# A minibinder's interface with a Polyangium XRE family regulator

The starting design was a 64-residue minibinder that lay with its first helix against the target, an XRE family transcriptional regulator from Polyangium. Every structure and binding outcome described here was predicted by computation, not measured.

Target sequence: MSEHDQDHDKTPDSLPPVLSTEQADRVRRALAPVVASRGLWQMADAIGYAPMYVQAFLRGQLACTLHFATCVAHALDVDLDALVRGGGP

Starting binder sequence: SKERKVSMVIRVEHKGTQEEVERIIQRLLKMIPDERVDSVRAYLNSKGRWVVEIDLYEPEEENQ

This is the structural model for those sequences.
């Protein structure tokens, strides 16, 4: 009667095709200041997604697919695993 | 300041994956001028089907 909470949120060996709510939130936290600095349209172009898609994602209205997160990581020049886990060199 | 009102909602239901829904939204947004789009929402209903809603402003009204 003990370790259920510690093993409850085990992750698969690879990232799933749709990221968790917490992983999506980490992507939003990384992306939002860059969008504020460079502008929505410029960042959407760099990511390869429609501006209204990126805006909806930042507002929390759309989930974060693995493909979207990968494109964001590329546009920000960061490692995808570091982006979604919040701890990567 | 804007005086436009949302007058249409595009609603699509999709039985499939979030990645498929993402592609549907992208295709729809390519067909709609950015300035007509007020919001985009996607959510999973209780039967496991995706619902996409895109709120659109009225087309620019002309008397010409």
């Amino acid at each position: 009667m003990s370790e259920h909470d510690q093993d409850h949120d085990k992750t698969p060996d690879s990232l799933p095709p749709v990221l968790s709510t917490e992983q999506a939130d980490r992507v939003r936290r990384a992306l939002a200041p860059v969008v504020a600095s460079r502008g929505l349209w410029q960042m959407a172009d760099a990511i390869g997604y429609a501006p209204m898609y990126v805006q909806a994602f930042l507002r929390g209205q759309l989930a974060c697919t693995l493909h979207f997160a990968t494109c964001v990581a590329h546009a920000l020049d960061v490692d995808l695993d570091a982006l979604v886990r919040g701890g990567g060199p | 300041s804007k005086e436009r009102k949302v007058s249409m909602v595009i609603r699509v239901e999709h039985k499939g994956t979030q990645e498929e829904v993402e592609r549907i939204i992208q295709r729809l947004l390519k067909m709609i001028p950015d300035e007509r789009v007020d919001s985009v929402r996607a959510y999973l209903n209780s039967k496991g089907r995706w619902v996409v809603e895109i709120d659109l402003y009225e087309p620019e009204e002309e008397n010409q």

Along that helix, binder Gln18, Glu22, Ile25, Gln26 and Leu29 covered a surface running from target Val18 and Thr65, past Tyr49 and Tyr53, to Met52. Binder Val37, in the following loop, also touched Met52, while Val40 on the second strand rested against target Ala56 and Leu62. Each step edited the best design so far, which I call the template.

## The helix over the two tyrosines

Step 1 combined Glu22Val+Leu29Tyr+Ala42Asn. Binder Glu22 had hydrogen-bonded to target Tyr49, Thr65 and His67 and leaned on Tyr53; Leu29 had covered target Ala50, Met52 and Tyr53; and Ala42 had grazed target Gln61 and Leu62. The set was predicted to be severely damaging. No reliable binding arrangement emerged, and the loss could not be pinned on one edit.

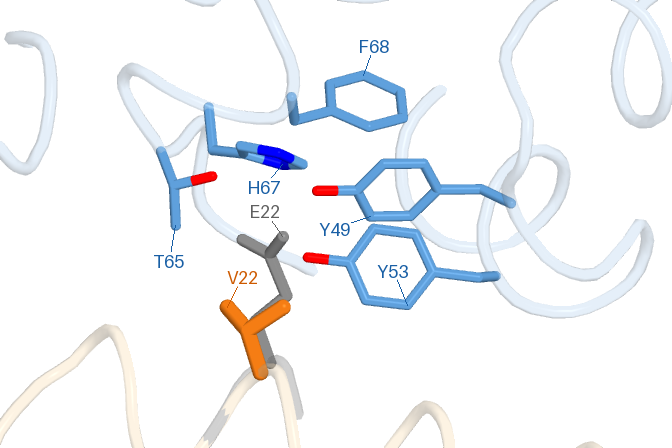
Glu22Val overlaid on the template's pose, with the old side chain gray, the new one orange, and target Tyr49, Tyr53, Thr65 and His67 blue. In every panel, a dashed line is a polar contact in that particular model; a bond that most other predictions lack is treated as absent in the text.

Step 2 made Glu22Ile alone, replacing the glutamate that linked target Tyr49, Thr65 and His67. This was computed to be strongly unfavorable, and the binder could not be placed with confidence. Isoleucine's side chain cannot hydrogen-bond, which probably left those polar groups without a partner.

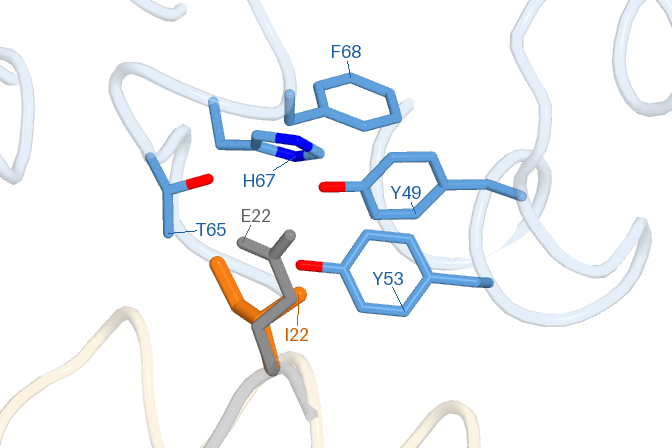
Glu22Ile overlaid on the template's pose, beside target Tyr49, Tyr53, Thr65 and His67.

In step 3, Glu22Val by itself put a smaller branched side chain among the same target residues. It too was expected to hurt badly, and it gave no trustworthy pose. Valine alone was thus enough to reproduce the result of step 1, plausibly through the same loss of hydrogen bonds. The starting design remained the template.

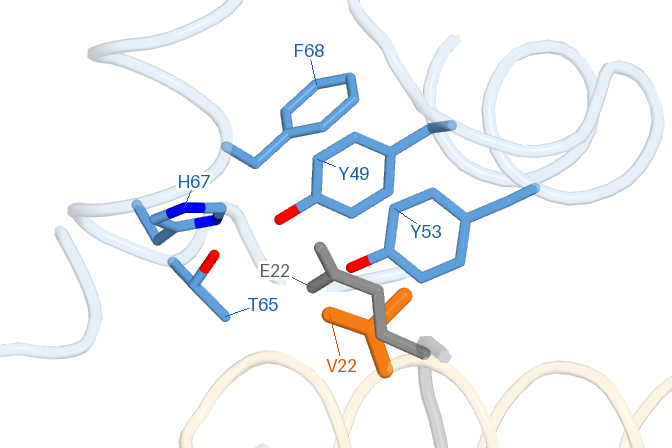
Glu22Val among target Tyr49, Tyr53, Thr65, His67 and Phe68.

Step 4, Gln26Asn, shortened a side chain that had touched target Tyr49 and hydrogen-bonded to the backbone of Ala50. The edit was predicted to improve binding and was carried forward. Asn26 kept both contacts and added target Tyr53. Elsewhere, binder Glu19 met target Pro17 and binder Lys30 met Tyr49 and Ala50, while Gln18 let go of target Thr65 and Leu29 of Ala50. The shorter amide may have let the helix settle closer.

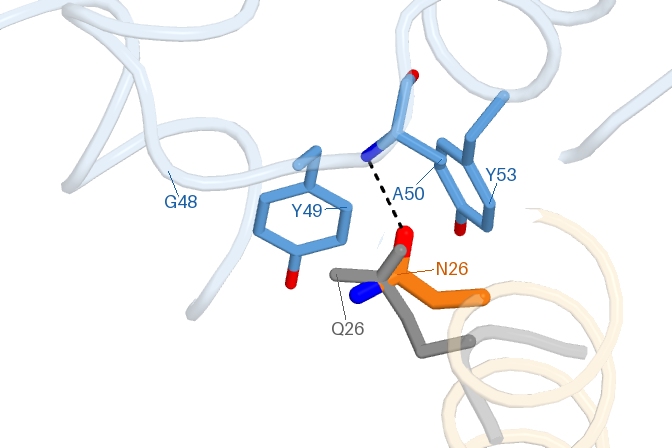
Gln26Asn with target Gly48, Tyr49, Ala50 and Tyr53.

Step 5 tried Ile25Leu, moving the branch point of a residue that lay against target Tyr53. It was computed to be unfavorable and was dropped. Leu25 held Tyr53 and reached target Leu62, as did binder Val40, so the contacts did not explain the decline.

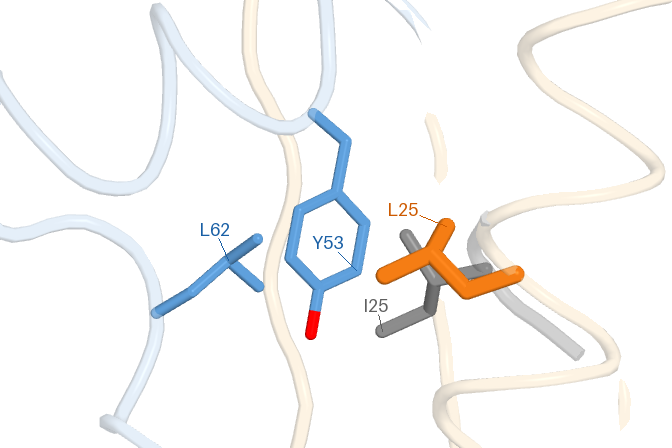
Ile25Leu next to target Tyr53 and Leu62.

## Along the helix and into the loop

Step 6 brought together Glu22Trp+Leu29Met+Lys30Val. In this template, binder Glu22 hydrogen-bonded to target Tyr53 and the Ala63 backbone and touched Thr65. Leu29 lay on target Met52 and Tyr53, and Lys30 reached across target Tyr49 and Ala50 to bond with the Gly48 backbone. The combination was predicted to impair binding severely, leaving no dependable model of the complex. Lost hydrogen bonds or tryptophan's bulk could have been responsible, but the edits were not separated.

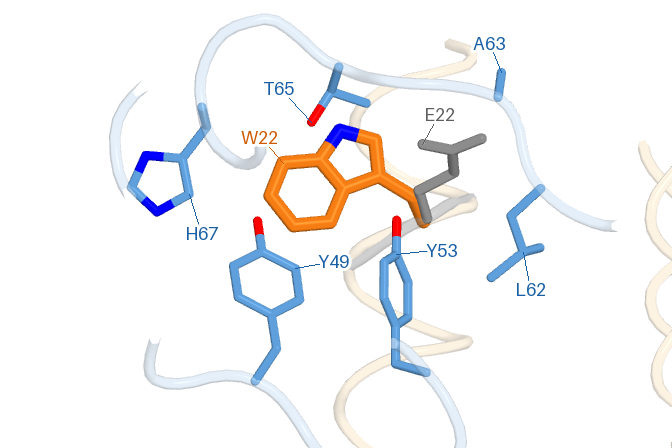
Glu22Trp overlaid on the template's pose, near target Tyr53, Leu62, Ala63 and Thr65.

Step 7 was Ile25Leu+Asn26Trp+Asp34Met. Binder Ile25 had touched target Tyr53, Asn26 both tyrosines and the Ala50 backbone, and loop residue Asp34 target Pro51 and Met52. Together the edits were expected to hurt greatly, and the binder's position became uncertain. I would suspect the large indole replacing a compact amide, though the other edits may have contributed.

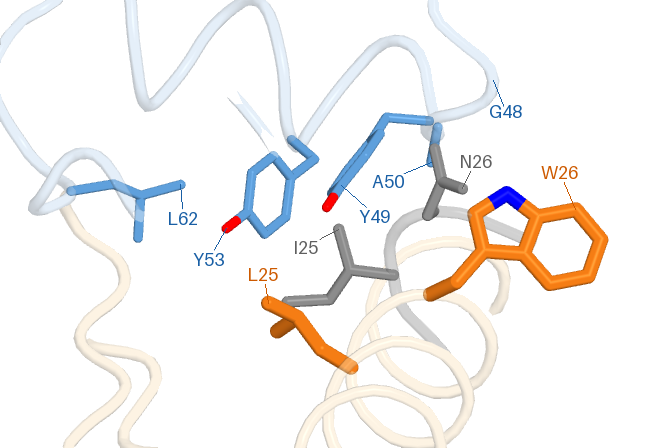
Asn26Trp and Ile25Leu with target Tyr49, Ala50, Tyr53 and Leu62.

Step 8, Asn26Arg, changed only the residue bonded to the backbone of target Ala50. It was predicted to be highly damaging. Arg26 still touched both tyrosines but bonded to the target's Gly48 backbone instead; the pose shifted, and binder Lys30 lost its packing against Tyr49 and Ala50. Arginine was probably too long to preserve the helix's seating.

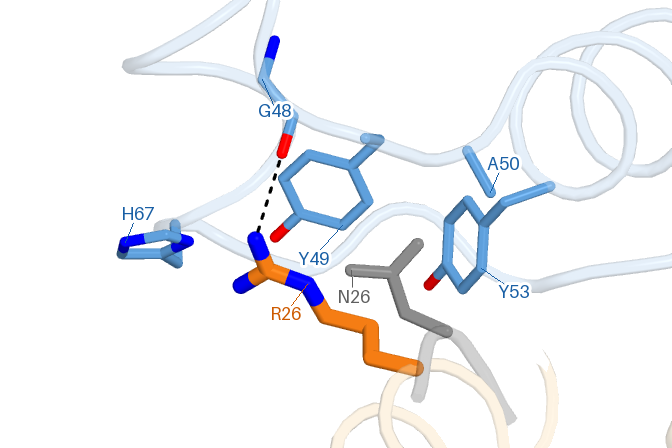
Asn26Arg beside target Gly48, Tyr49, Ala50 and Tyr53.

Step 9 introduced Leu29Tyr where leucine had covered target Met52 and Tyr53. The result was computed to be very unfavorable, with no credible pose to inspect. The ring or its hydroxyl may have fitted poorly on this largely nonpolar patch. The template still carried only Gln26Asn.

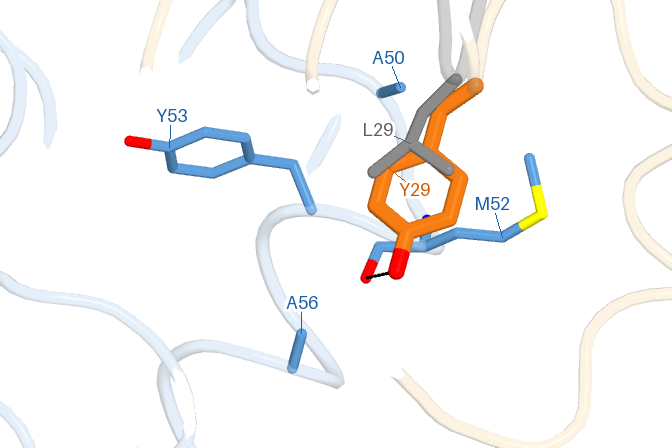
Leu29Tyr with target Ala50, Met52, Tyr53 and Ala56.

## The middle and start of the helix

Step 10 combined Glu22His+Arg23Phe+Ile25Leu. Binder Glu22 had bonded to target Tyr53 and the Ala63 backbone, Ile25 had touched Tyr53, and Arg23 had made no lasting contact. This set was predicted to be advantageous, and all three edits entered the template. His22 kept the Tyr53 hydrogen bond and nestled against target Tyr53, Leu62, Ala63 and Thr65. Leu25 added Leu62, while Phe23 found no consistent partner. Histidine may have supplied the polarity that valine and isoleucine lacked, but no edit could be credited individually. Ile25Leu had been expected to hurt on its own, so its companions apparently altered or outweighed its effect.

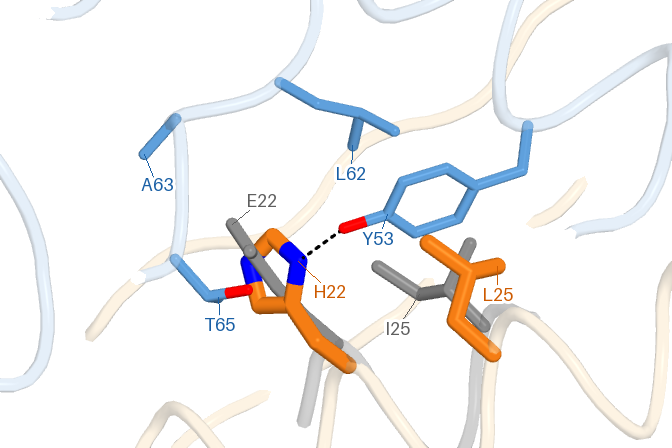
Glu22His and Ile25Leu against target Tyr53, Leu62, Ala63 and Thr65.

In step 11, Asn26Met replaced the amide that touched both target tyrosines and bonded to the Ala50 backbone. It was predicted to impair binding and was not kept. Met26 retained only Tyr49. Taken with glutamine and arginine, this suggested that the site preferred a side chain both short and able to hydrogen-bond.

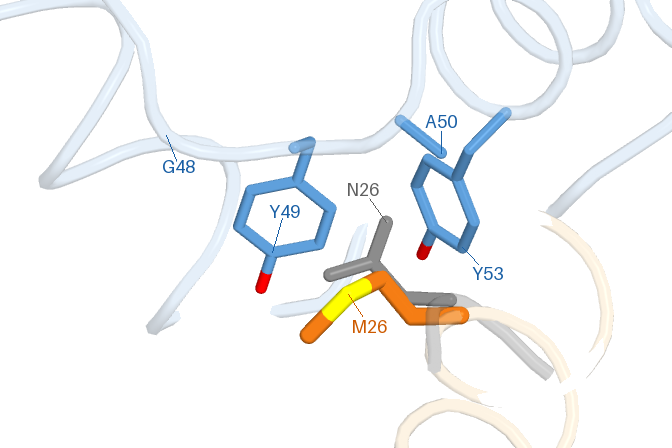
Asn26Met near target Gly48, Tyr49, Ala50 and Tyr53.

Step 12 made Gln18Tyr+Ala42Val+Arg49Lys. Binder Gln18 had rested on target Val18, Ala42 had just brushed Leu62, and binder Arg49, on the third strand, had no stable target contact. The trio was expected to hurt, and the template stayed unchanged. Tyr18 spread over target Val18, Ala63 and Thr65, Val42 still hardly reached Leu62, and Lys49 remained unengaged. Nothing in those contacts accounted for the loss.

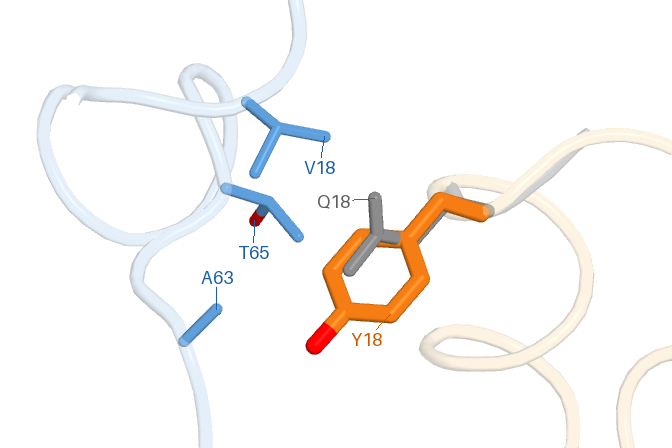
Gln18Tyr with target Val18, Ala63 and Thr65.

Step 13 took Gln18Tyr alone, again replacing the glutamine on target Val18. It was computed to be strongly unfavorable. The tyrosine made the same added contacts, and binder Val40 gained target Leu62, so broader contact was a poor guide to the outcome. The milder loss in step 12 hinted that one or both accompanying edits had compensated in part.

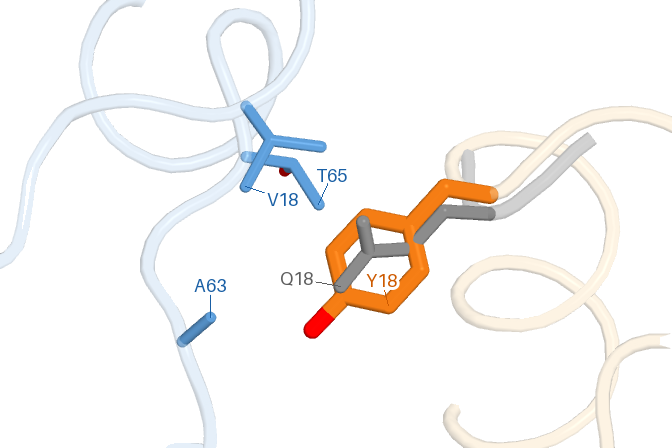
Gln18Tyr as a single edit, beside target Val18, Ala63 and Thr65.

## Around target Met52 and Leu62

Step 14, Val37Ile, enlarged the binder loop residue lying on target Met52. It was predicted to be tolerated, with essentially no change, and the template kept valine. Ile37 still touched Met52 while binder Leu29 lost it, so the extra carbon may simply have redistributed the packing.

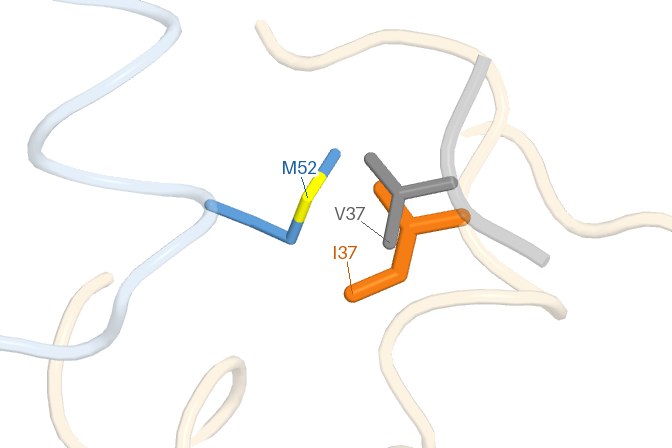
Val37Ile next to target Met52.

Step 15 placed Leu29Phe at the leucine spanning target Met52 and Tyr53. The edit was computed to be about neutral and was not adopted. Phe29 kept both partners. A ring could evidently fit, which pointed to the hydroxyl as tyrosine's likely problem in step 9, although the template had changed in between.

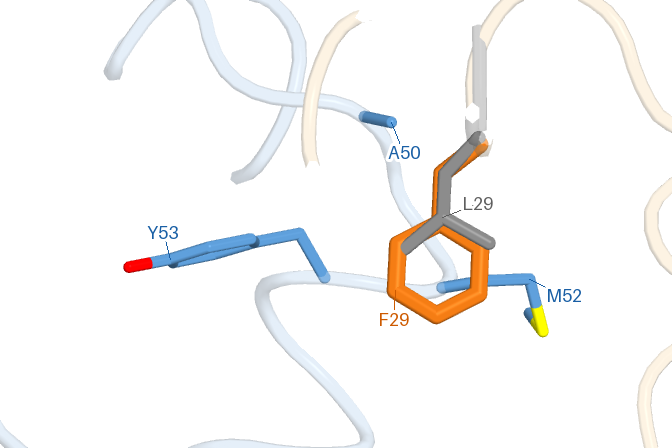
Leu29Phe with target Ala50, Met52, Tyr53 and Ala56.

Step 16, Ala42Ile, extended a second-strand residue that had only skimmed target Leu62. It was expected to help and became part of the template. Ile42 now packed against Leu62, as did binder Val40, while His22 gave up that contact. Isoleucine probably spanned a gap that alanine, and the valine of step 12, had left open.

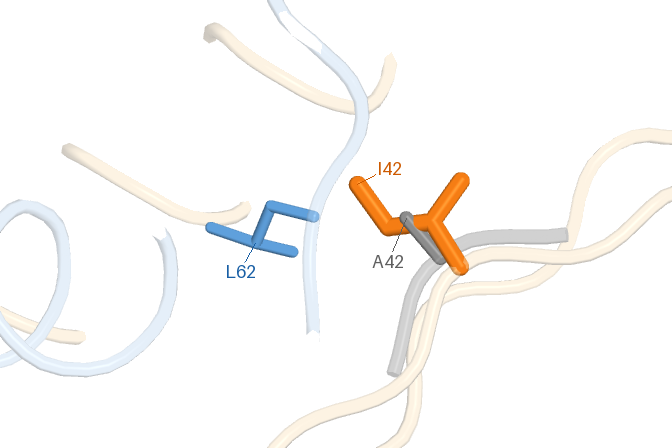
Ala42Ile beside target Leu62.

## The whole interface

The best design carried Glu22His+Arg23Phe+Ile25Leu+Gln26Asn+Ala42Ile. Together these edits were predicted to improve binding greatly over the start, and the interface was modelled with confidence.

Final binder sequence: SKERKVSMVIRVEHKGTQEEVHFILNRLLKMIPDERVDSVRIYLNSKGRWVVEIDLYEPEEENQ

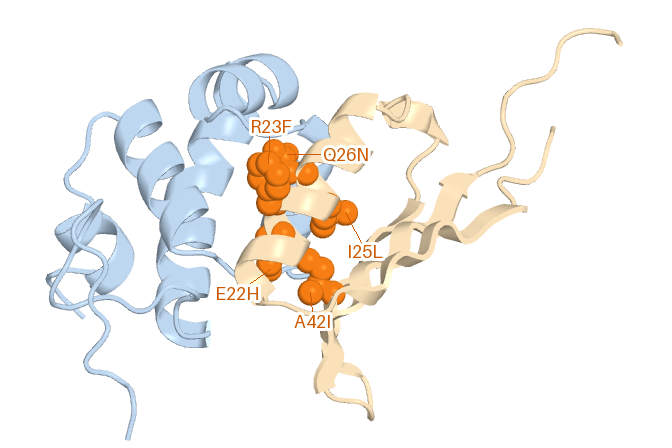
The final complex, with the target pale blue, the binder pale orange, and side chains that differ from the start as orange spheres.

The predictions favored a helix with hydrogen-bonding side chains around target Tyr49 and Tyr53. At binder position 22 that meant a polar residue, finally histidine bonded to Tyr53, and at 26 a short amide bonded to the Ala50 backbone. Binder Lys30 and Asp34 added bonds to the target's Gly48 backbone and Trp41, respectively, though neither was edited alone. Binder Gln18 and Glu19 covered the target loop at Pro17 and Val18.

Around this polar center, the models favored nonpolar packing: leucine or phenylalanine at 29 and valine or isoleucine at 37 near target Met52, and isoleucine at 42 joining binder Leu25 and Val40 on target Leu62. They argued against branched aliphatic residues at 22, long side chains at 26, and tyrosine at 18 or 29.